Designing a nanobody against an iron-containing redox enzyme family protein from Pseudomonadota

Target sequence: MSNAFRRTGDLKSIGSYPVWLQRVVHETTPHKRRVVDHELFALMRDAKLPLPTLQRFLVGIWPTIEQFPRFMAMNLKKAGYGDGPGVDMARRYLIQNIRVEQKHAEHWATWSSAAGLTLNDLRTGSDIEELEALAHWCWYVCDRADLAVAVAATNYAVEGATGEWSCVVCSQDTYARSLPDDVRVPAMRWLKVHAEYDDTHPWEALDIVATLLGHAPSAREIAHVRQAIRTSYRYMELSLDSAMMASIHGTFDETASNSSTLGFDSLNVA

Starting nanobody, numbered sequentially rather than by an antibody scheme: DVQLQASGGGSVQAGGSLRLSCVASQNIFNKYPMGWYRQVPGSQRERVALIYRDRTKYAGSVEGRFTISRDNAKNSIYLQMNNLKPEDSAVYYCRAQYSEDYWGQGTQVTVSS

A model of the two together, with the target as the first chain:
């Protein structure tokens, strides 16, 4: 049986990148796997994720989704015209991706509406502080780090893992078929866009990092890139772990008798 | 396919301690949050403590007195219950979240004043 993984890899061989960057990718891959292979996505793919868990996920990730164009704008602020070929690549890439990302918050909100959430629910957020850590990290790294580190942490790491776990969810039609016919297409738009990604996107971010830092960056520069990528994956994992746990203080709503794990049939897109 | 069974209940005087244990299958144990639940007859089950990977949560009524832990080699979770109070008397259950397993019999904890 085919698993969630599709060919979405680099257009270039990994061996065509500088050796230092090949090592960074290799060393951070286990952290990426903990995100992409997380049980939350397997449950979602199989339409077995209970509605309260799906809602915690959608609310918890919303700050990162909604703010991502602003993270890219902060990276763009670092990219002065004519400051070098890597900077020029980053500028063109960021301008293009800010335009594309304008609709992604809307697509996420539409998916969330199919899960019974309002825009106000998303904006109010969760009282689970760990769900906000990824967005806080993205603000920090885009504000404080050099362009290469910020692009590596956000456009490469967060976007890349997001594309891969979207592929996991979309590797079968099971989740899509669990949605009512009249909301299925708009509710699936965010996932489909990210799962059907044409595969140049993470490659371009990695090319930008390679061009900005060249073949022989300092040990400090390499460590900053590696640590930032790892931190992004770890905060993504933290968000997933936190969403998986039920509320301890709320009503018990995740019993075995709650067959409404597919409970979208009573929901309308607002 | 494997039903979780709590054990280690019993009778104790207020202020006493008990340790509950629960063995799960290897496949369930590592995938999902696991927890301890309790029910007094005529009431809904309530969550007492949850554990997932390196994270724990406790109901306010037991925080500071109860400790959930896990032993990965034995596929087991435990609930160490200290300074027990009469209101802790209940049938205690263990369960993995997202499991379709039946609740099982549980283990009775009785705390006399």
């Amino acid at each position: 049986m085919s698993n969630a993984f599709r060919r979405t890899g680099d257009l270039k061989s990994i061996g065509s990148y500088p050796v230092w960057l090949q090592r960074v990718v290799h060393e951070t891959t286990p952290h990426k796997r903990r995100v992409v292979d997380h049980e939350l996505f397997a449950l979602m793919r199989d339409a077995k994720l209970p509605l309260p868990t799906l809602q915690r996920f959608l609310v918890g990730i919303w700050p990162t989704i909604e703010q991502f164009p602003r993270f890219m704008a902060m990276n763009l602020k670092k990219a002065g015209y004519g400051d070098g070929p890597g900077v020029d690549m980053a500028r063109r890439y960021l301008i293009q991706n800010i335009r594309v990302e304008q609709k992604h918050a809307e697509h996420w909100a539409t998916w969330s509406s199919a899960a019974g959430l309002t825009l106000n629910d998303l904006r109010t957020g969760s009282d689970i502080e760990e769900l906000e850590a990824l967005a806080h990290w993205c603000w920090y790294v885009c504000d404080r780090a050099d362009l290469a580190v910020a692009v590596a942490a956000t456009n490469y790491a967060v976007e890349g893992a997001t594309g891969e776990w979207s592929c996991v969810v979309c590797s079968q039609d099971t989740y899509a078929r669990s949605l009512p016919d009249d909301v299925r297409v708009p509710a699936m738009r965010w996932l489909k866009v990210h799962a059907e990604y044409d595969d140049t996107h993470p490659w371009e971010a990695l090319d930008i990092v390679a061009t900005l830092l060249g073949h022989a960056p300092s040990a400090r520069e390499i460590a900053h890139v590696r640590q930032a990528i790892r931190t992004s994956y770890r905060y993504m994992e933290l968000s997933l772990d936190s969403a998986m746990m039920a509320s301890i203080h709320g009503t018990f709503d995740e019993t075995a008798s709650n067959s409404s794990t597919l409970g979208f049939d009573s929901l309308n897109v607002a | 396919d494997v039903q979780l069974q709590a054990s280690g209940g019993g009778s104790v005087q207020a202020g006493g301690s008990l340790r509950l244990s629960c063995v799960a299958s290897q496949n369930i144990f590592n995938k999902y949050p696991m927890g301890w639940y309790r029910q007094v007859p005529g009431s809904q089950r309530e969550r007492v403590a949850l554990i997932y990977r390196d994270r724990t949560k406790y109901a306010g009524s037991v925080e500071g007195r109860f400790t959930i832990s896990r032993d990965n080699a034995k596929n087991s979770i435990y609930l160490q219950m200290n300074n027990l109070k009469p209101e802790d008397s209940a049938v205690y259950y263990c369960r993995a979240q997202y499991s379709e397993d039946y609740w099982g019999q549980g283990t009775q904890v009785t705390v006399s004043s």

None of these binders has been made or assayed, so every structure and binding effect is a prediction.

1. What does Tyr98His, in the binder's CDR3, do? Result: Predicted affinity is about the same, and the starting design remains the parent. Tyrosine packs against target Pro50, Thr53 and Met244 and hydrogen-bonds to Thr53 and the Met244 backbone. The smaller histidine keeps only Pro50, suggesting that the other contacts are dispensable.

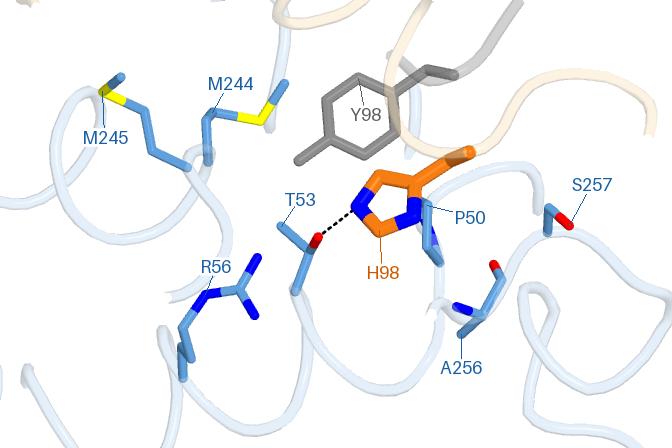
Tyr98His near target Pro50, Thr53 and Met244, with the old side chain gray, the new one orange and target residues blue. Dashes in these pictures mark polar contacts in a single prediction; the text counts only contacts that most of the models share.

2. How does Ile51Pro/Ala59Ser/Arg95Thr fare? Result: It is a far poorer predicted binder and is dropped. In the parent, these CDR2 and CDR3 residues only graze target Met245, Ile248 and Thr255, respectively. The variant cannot be placed reliably on the target. Proline may distort the CDR2 backbone, but no change is tested alone.

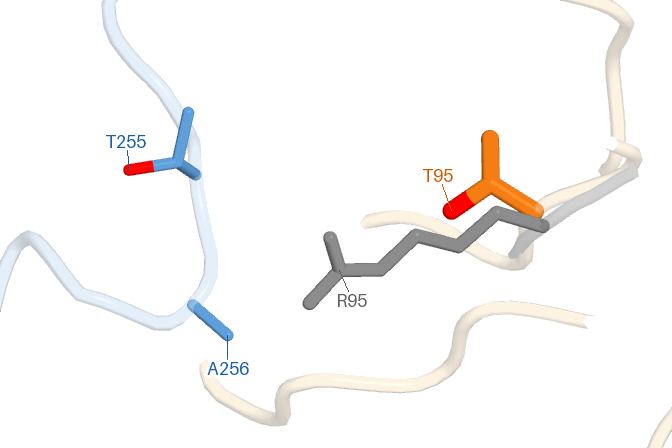
Arg95Thr near target Thr255 and Ala256, overlaid on the parent's pose.

3. What happens with Tyr98Phe in CDR3? Result: It comes out level in the prediction, so the parent stays. Without the hydroxyl, both hydrogen bonds seen with tyrosine disappear. In a shifted pose, the ring still lies against target Pro50, Thr53 and Met244 and adds Leu43. Nonpolar contact appears sufficient here.

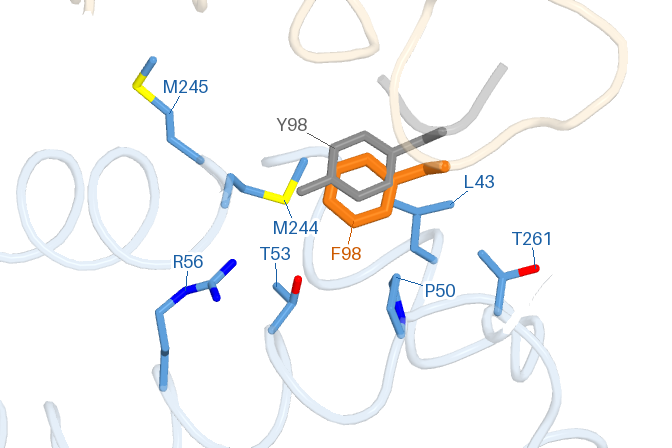
Tyr98Phe among target Leu43, Pro50, Thr53 and Met244.

4. Does Tyr58Leu, in CDR2, make a difference? Result: Little effect on affinity is expected, and the change is not kept. Both side chains merely brush target Ile248, so the aromatic ring has little contact to lose.

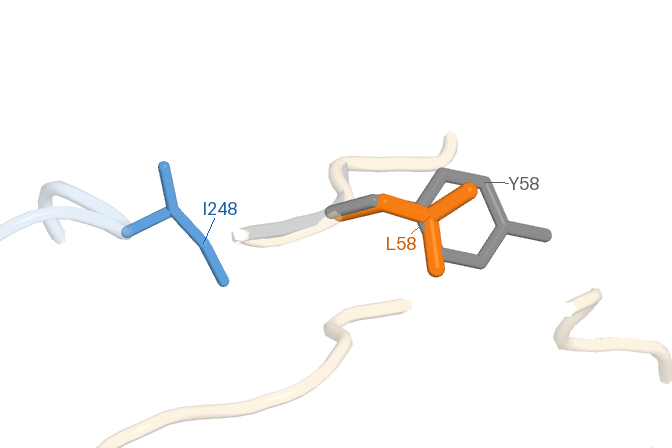
Tyr58Leu beside target Ile248.

5. What is the effect of Lys57Met in CDR2? Result: It is expected to reduce affinity, and the parent stands. Lysine rests against target Met245 and hydrogen-bonds to the backbone of Ala246. Methionine has a similar reach but no charged tip, and the variant's pose is uncertain. The lysine's amino group may therefore matter.

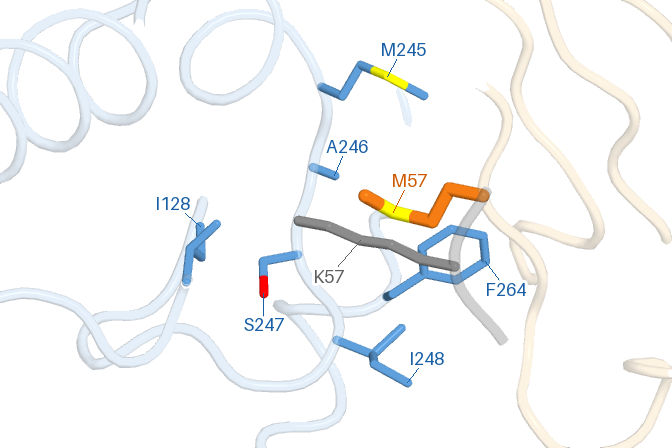
Lys57Met near target Met245, Ala246 and Ile248.

6. How does Leu50Val, in CDR2, compare? Result: It outperforms in silico and becomes the parent. Valine contacts target Ile248 as leucine did, but the pose moves. Binder Arg55 gains a salt bridge to target Asp241 and contact with Leu238, while binder Arg53 loses its hydrogen bond to target His38. The shorter side chain may let CDR2 settle more favorably against the target helix.

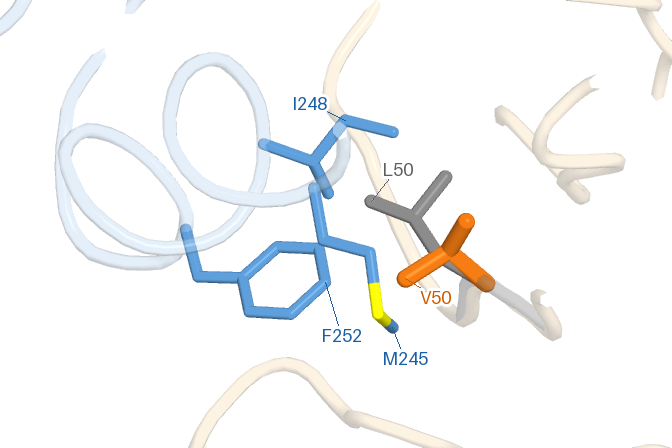
Leu50Val near target Met245, Ile248 and Phe252, with the old binder overlaid on the new pose.

7. What follows from Arg53Pro in CDR2? Result: The design comes out far behind in the prediction and is set aside. Arginine forms salt bridges with target Glu237 and Asp241, despite the like charge of target Arg34 nearby. With proline, no dependable pose emerges. Losing the charge pairs, constraining the loop, or both could be responsible.

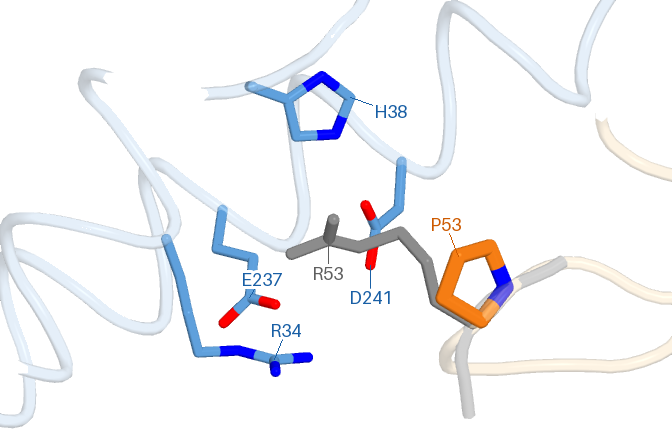
Arg53Pro near target Arg34, His38, Glu237 and Asp241, overlaid on the parent's pose.

8. What does Tyr32Ser/Val50Met/Gln97Met, spanning all three CDRs, do? Result: It underperforms in silico and is not carried forward. Serine gives up Tyr32's contacts with target Glu39 and Leu43. Binder Met50 adds target Met245 to its Ile248 contact. Binder Met97 trades hydrogen bonds to target Ser247 and the Met244 backbone for packing against target Pro50, Ser247 and Ile248. The pose shifts, and the added nonpolar contact apparently fails to offset the losses.

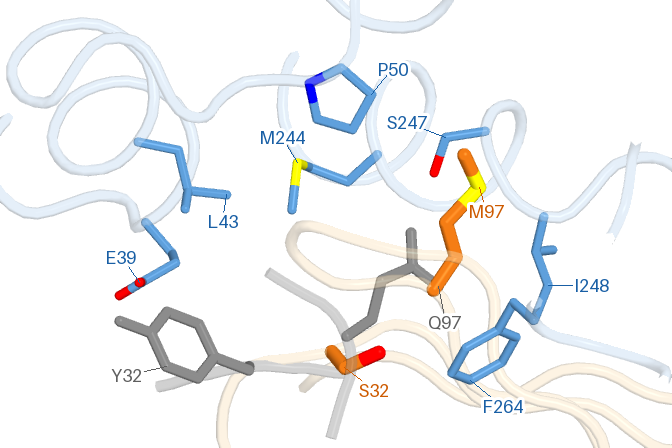
Gln97Met and Tyr32Ser near target Glu39, Leu43, Met244, Ser247 and Ile248.

9. How does Lys57Glu/Tyr58Leu/Asp101Asn fare? Result: It is expected to hurt greatly, so the parent stays. Lys57 now pairs with target Glu130, whereas glutamate only lies against target Met245 and Ile248. In the altered pose, binder Arg55 swaps its salt bridge from target Asp241 to Glu130. Binder positions 58 and 101 make no lasting contact either way. Charge reversal near an acidic residue is the likeliest cause, though it is not isolated.

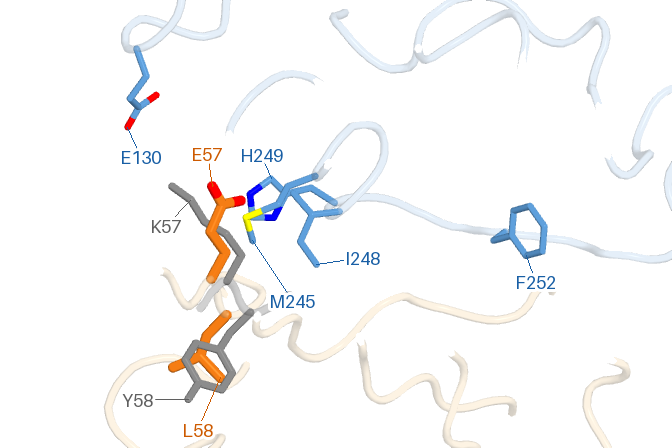
Lys57Glu and Tyr58Leu near target Glu130, Met245 and Ile248.

10. What happens with Lys31Tyr in CDR1? Result: A large reduction in affinity is expected, and the change is dropped. Lysine just reaches target Glu39, while tyrosine grazes both Glu39 and Met244. The pose shifts, taking binder Tyr98 off target Pro50 and Thr53. A positive charge near Glu39 may be useful, but these contacts do not explain so large a loss.

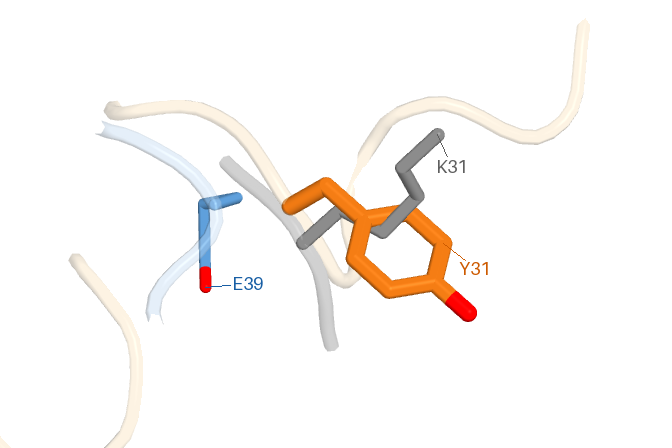
Lys31Tyr beside target Glu39.

11. What is the effect of Pro33Met/Arg55Lys/Gln97Ile, with a change in each CDR? Result: It underperforms badly in silico and is discarded. In the parent, Pro33 sits against target Met244, Arg55 lies along target Leu238 and Met245 while pairing with Asp241, and Gln97 hydrogen-bonds to target Met244 and Ser247. The variant's placement is unreliable. Since each change disturbs a contact, none can be singled out.

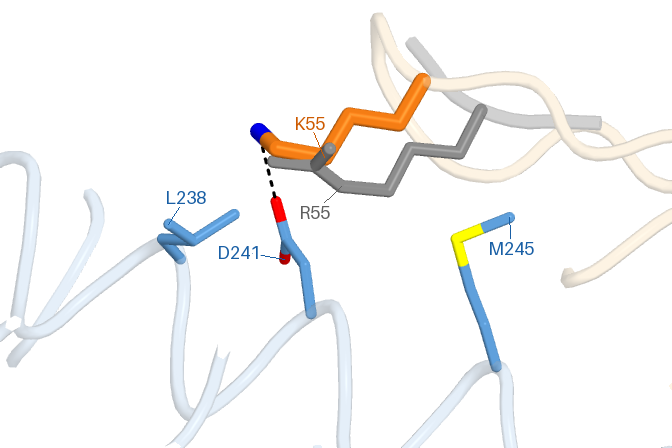
Arg55Lys near target Leu238, Asp241 and Met245.

12. How does Pro33Val, in CDR1, compare? Result: It is a better predicted binder and takes over as the parent. Proline contacts target Met244, while valine reaches both Met244 and Met245. As the pose adjusts, binder Tyr98 leaves target Pro50 and Thr53 to hydrogen-bond with Glu39, and binder Ser99 meets target Lys48. A compact, branched side chain seems to suit the nonpolar methionine pair.

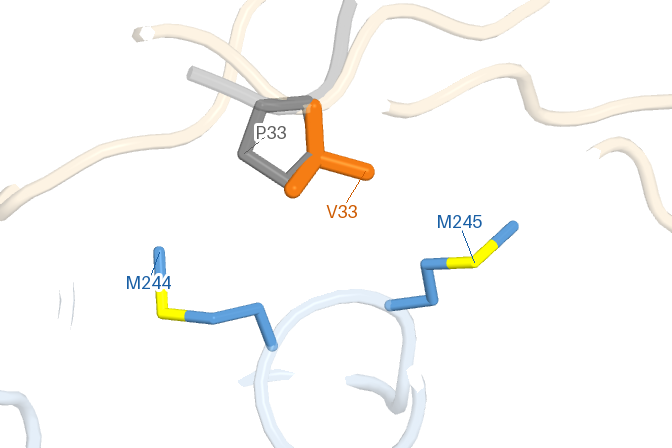
Pro33Val beside target Met244 and Met245.

13. Does Glu100Lys, in CDR3, make a difference? Result: Predicted affinity is essentially unchanged, and the parent stays. Neither residue holds a steady contact with the target, which probably explains why the charge reversal is tolerated.

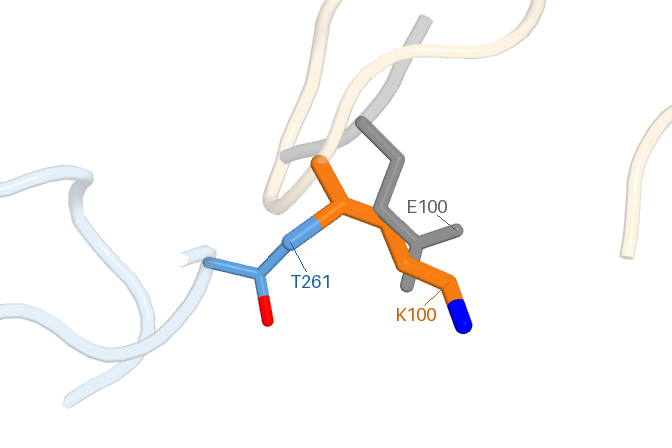
Glu100Lys near target Thr261.

14. What does Lys57Arg/Arg95Gly/Glu100Gly do? Result: It falls far behind in the prediction and is not kept. Arginine at 57 preserves the charge but trades the salt bridge to target Glu130 for contact with Met245 and its backbone. Gly95 loses light contacts with target Ile248 and His249, while position 100 still has no steady partner. The framework moves onto target Phe252, and CDR3 loses target Glu39 and Lys48. The glycines may also loosen that loop, so the cause remains open.

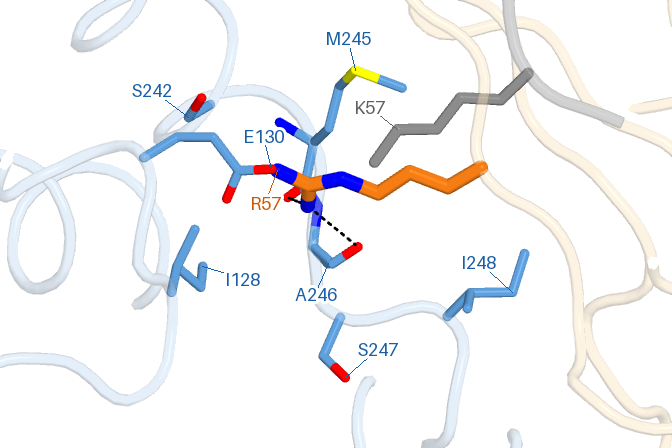
Lys57Arg near target Glu130, Met245 and Ile248.

15. What happens with Ile51Tyr in CDR2? Result: It performs about equally in silico, leaving the parent in place. Neither side chain engages the target steadily. A pose shift brings binder Lys31 against target Glu39, without apparent benefit.

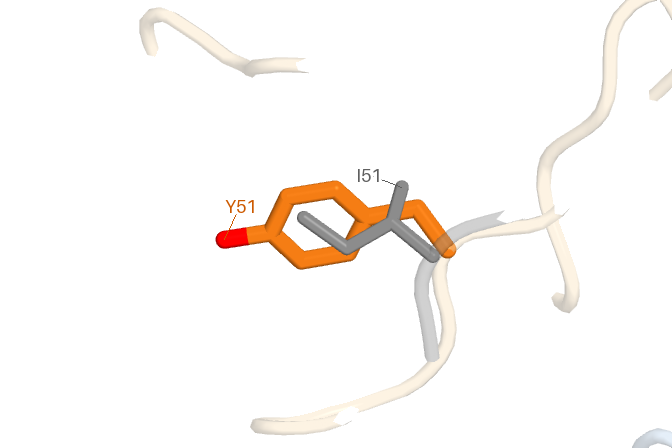
Ile51Tyr, with no target residue close enough to be drawn.

16. How does Thr56Ile/Ser99Asp/Glu100Lys fare? Result: It is expected to enhance affinity and is kept. The pose shifts, but CDR2 position 56 still only skims target Met245, CDR3 position 99 still contacts target Lys48, and position 100 remains unengaged. Isoleucine may suit the methionine, and aspartate may complement the lysine, though no salt bridge appears. Glu100Lys alone was neutral, which points toward the other changes or the combination.

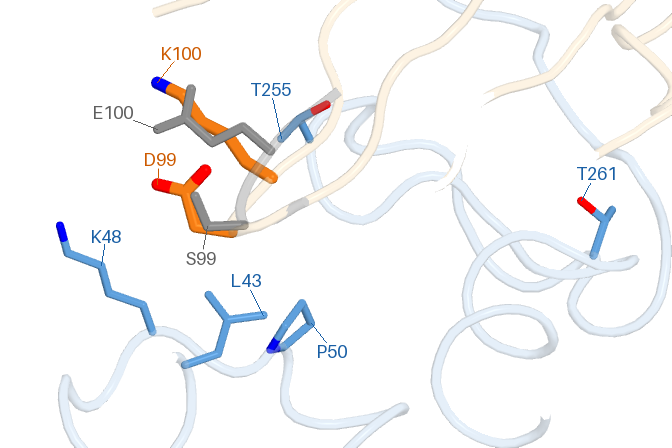
Ser99Asp and Glu100Lys near target Leu43, Lys48, Pro50 and Thr255.

The best design overall carries Pro33Val/Leu50Val/Thr56Ile/Ser99Asp/Glu100Lys. It is a far better predicted binder than the start, and its interface is modelled with confidence.

Final sequence: DVQLQASGGGSVQAGGSLRLSCVASQNIFNKYVMGWYRQVPGSQRERVAVIYRDRIKYAGSVEGRFTISRDNAKNSIYLQMNNLKPEDSAVYYCRAQYDKDYWGQGTQVTVSS

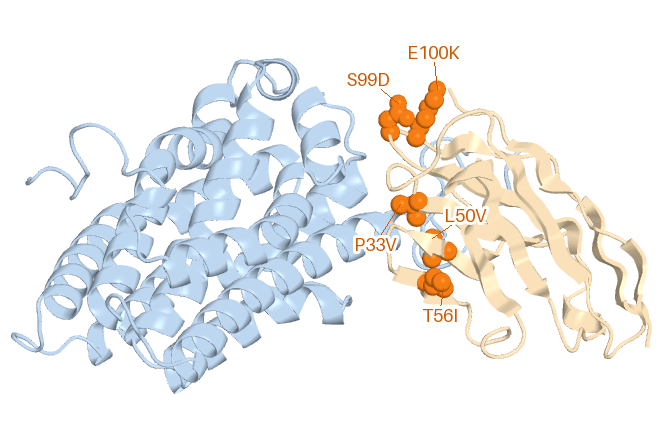
The whole final complex, with the target pale blue, the binder pale orange and side chains that differ from the start as orange spheres.

What does this target want from a binder? The predictions favor compact nonpolar side chains against the helix bearing target Met244 and Met245. Valine at binder positions 33 and 50 is best supported, since each helps as a single change, and binder Tyr52 covers the same patch.

Around that patch, the predictions favor complementary charges. Binder Arg53 pairs with target Glu237 and Asp241, binder Arg55 with target Asp241, binder Lys57 with target Glu130, and binder Asp54 with target Arg34. In CDR3, Arg95 rests on target Ile248, Tyr98 on target Glu39 and Leu43, and Asp99 on target Lys48. Position 98 accepts other rings in the starting design, and binder positions 51, 58 and 100 each tolerate a substitution.

The predictions argue against proline at binder position 53, tyrosine at 31 and replacing Lys57, since every design that does so falls behind. Designs that replace binder Arg95 or Gln97 also fare poorly, although those changes are only tested in combination.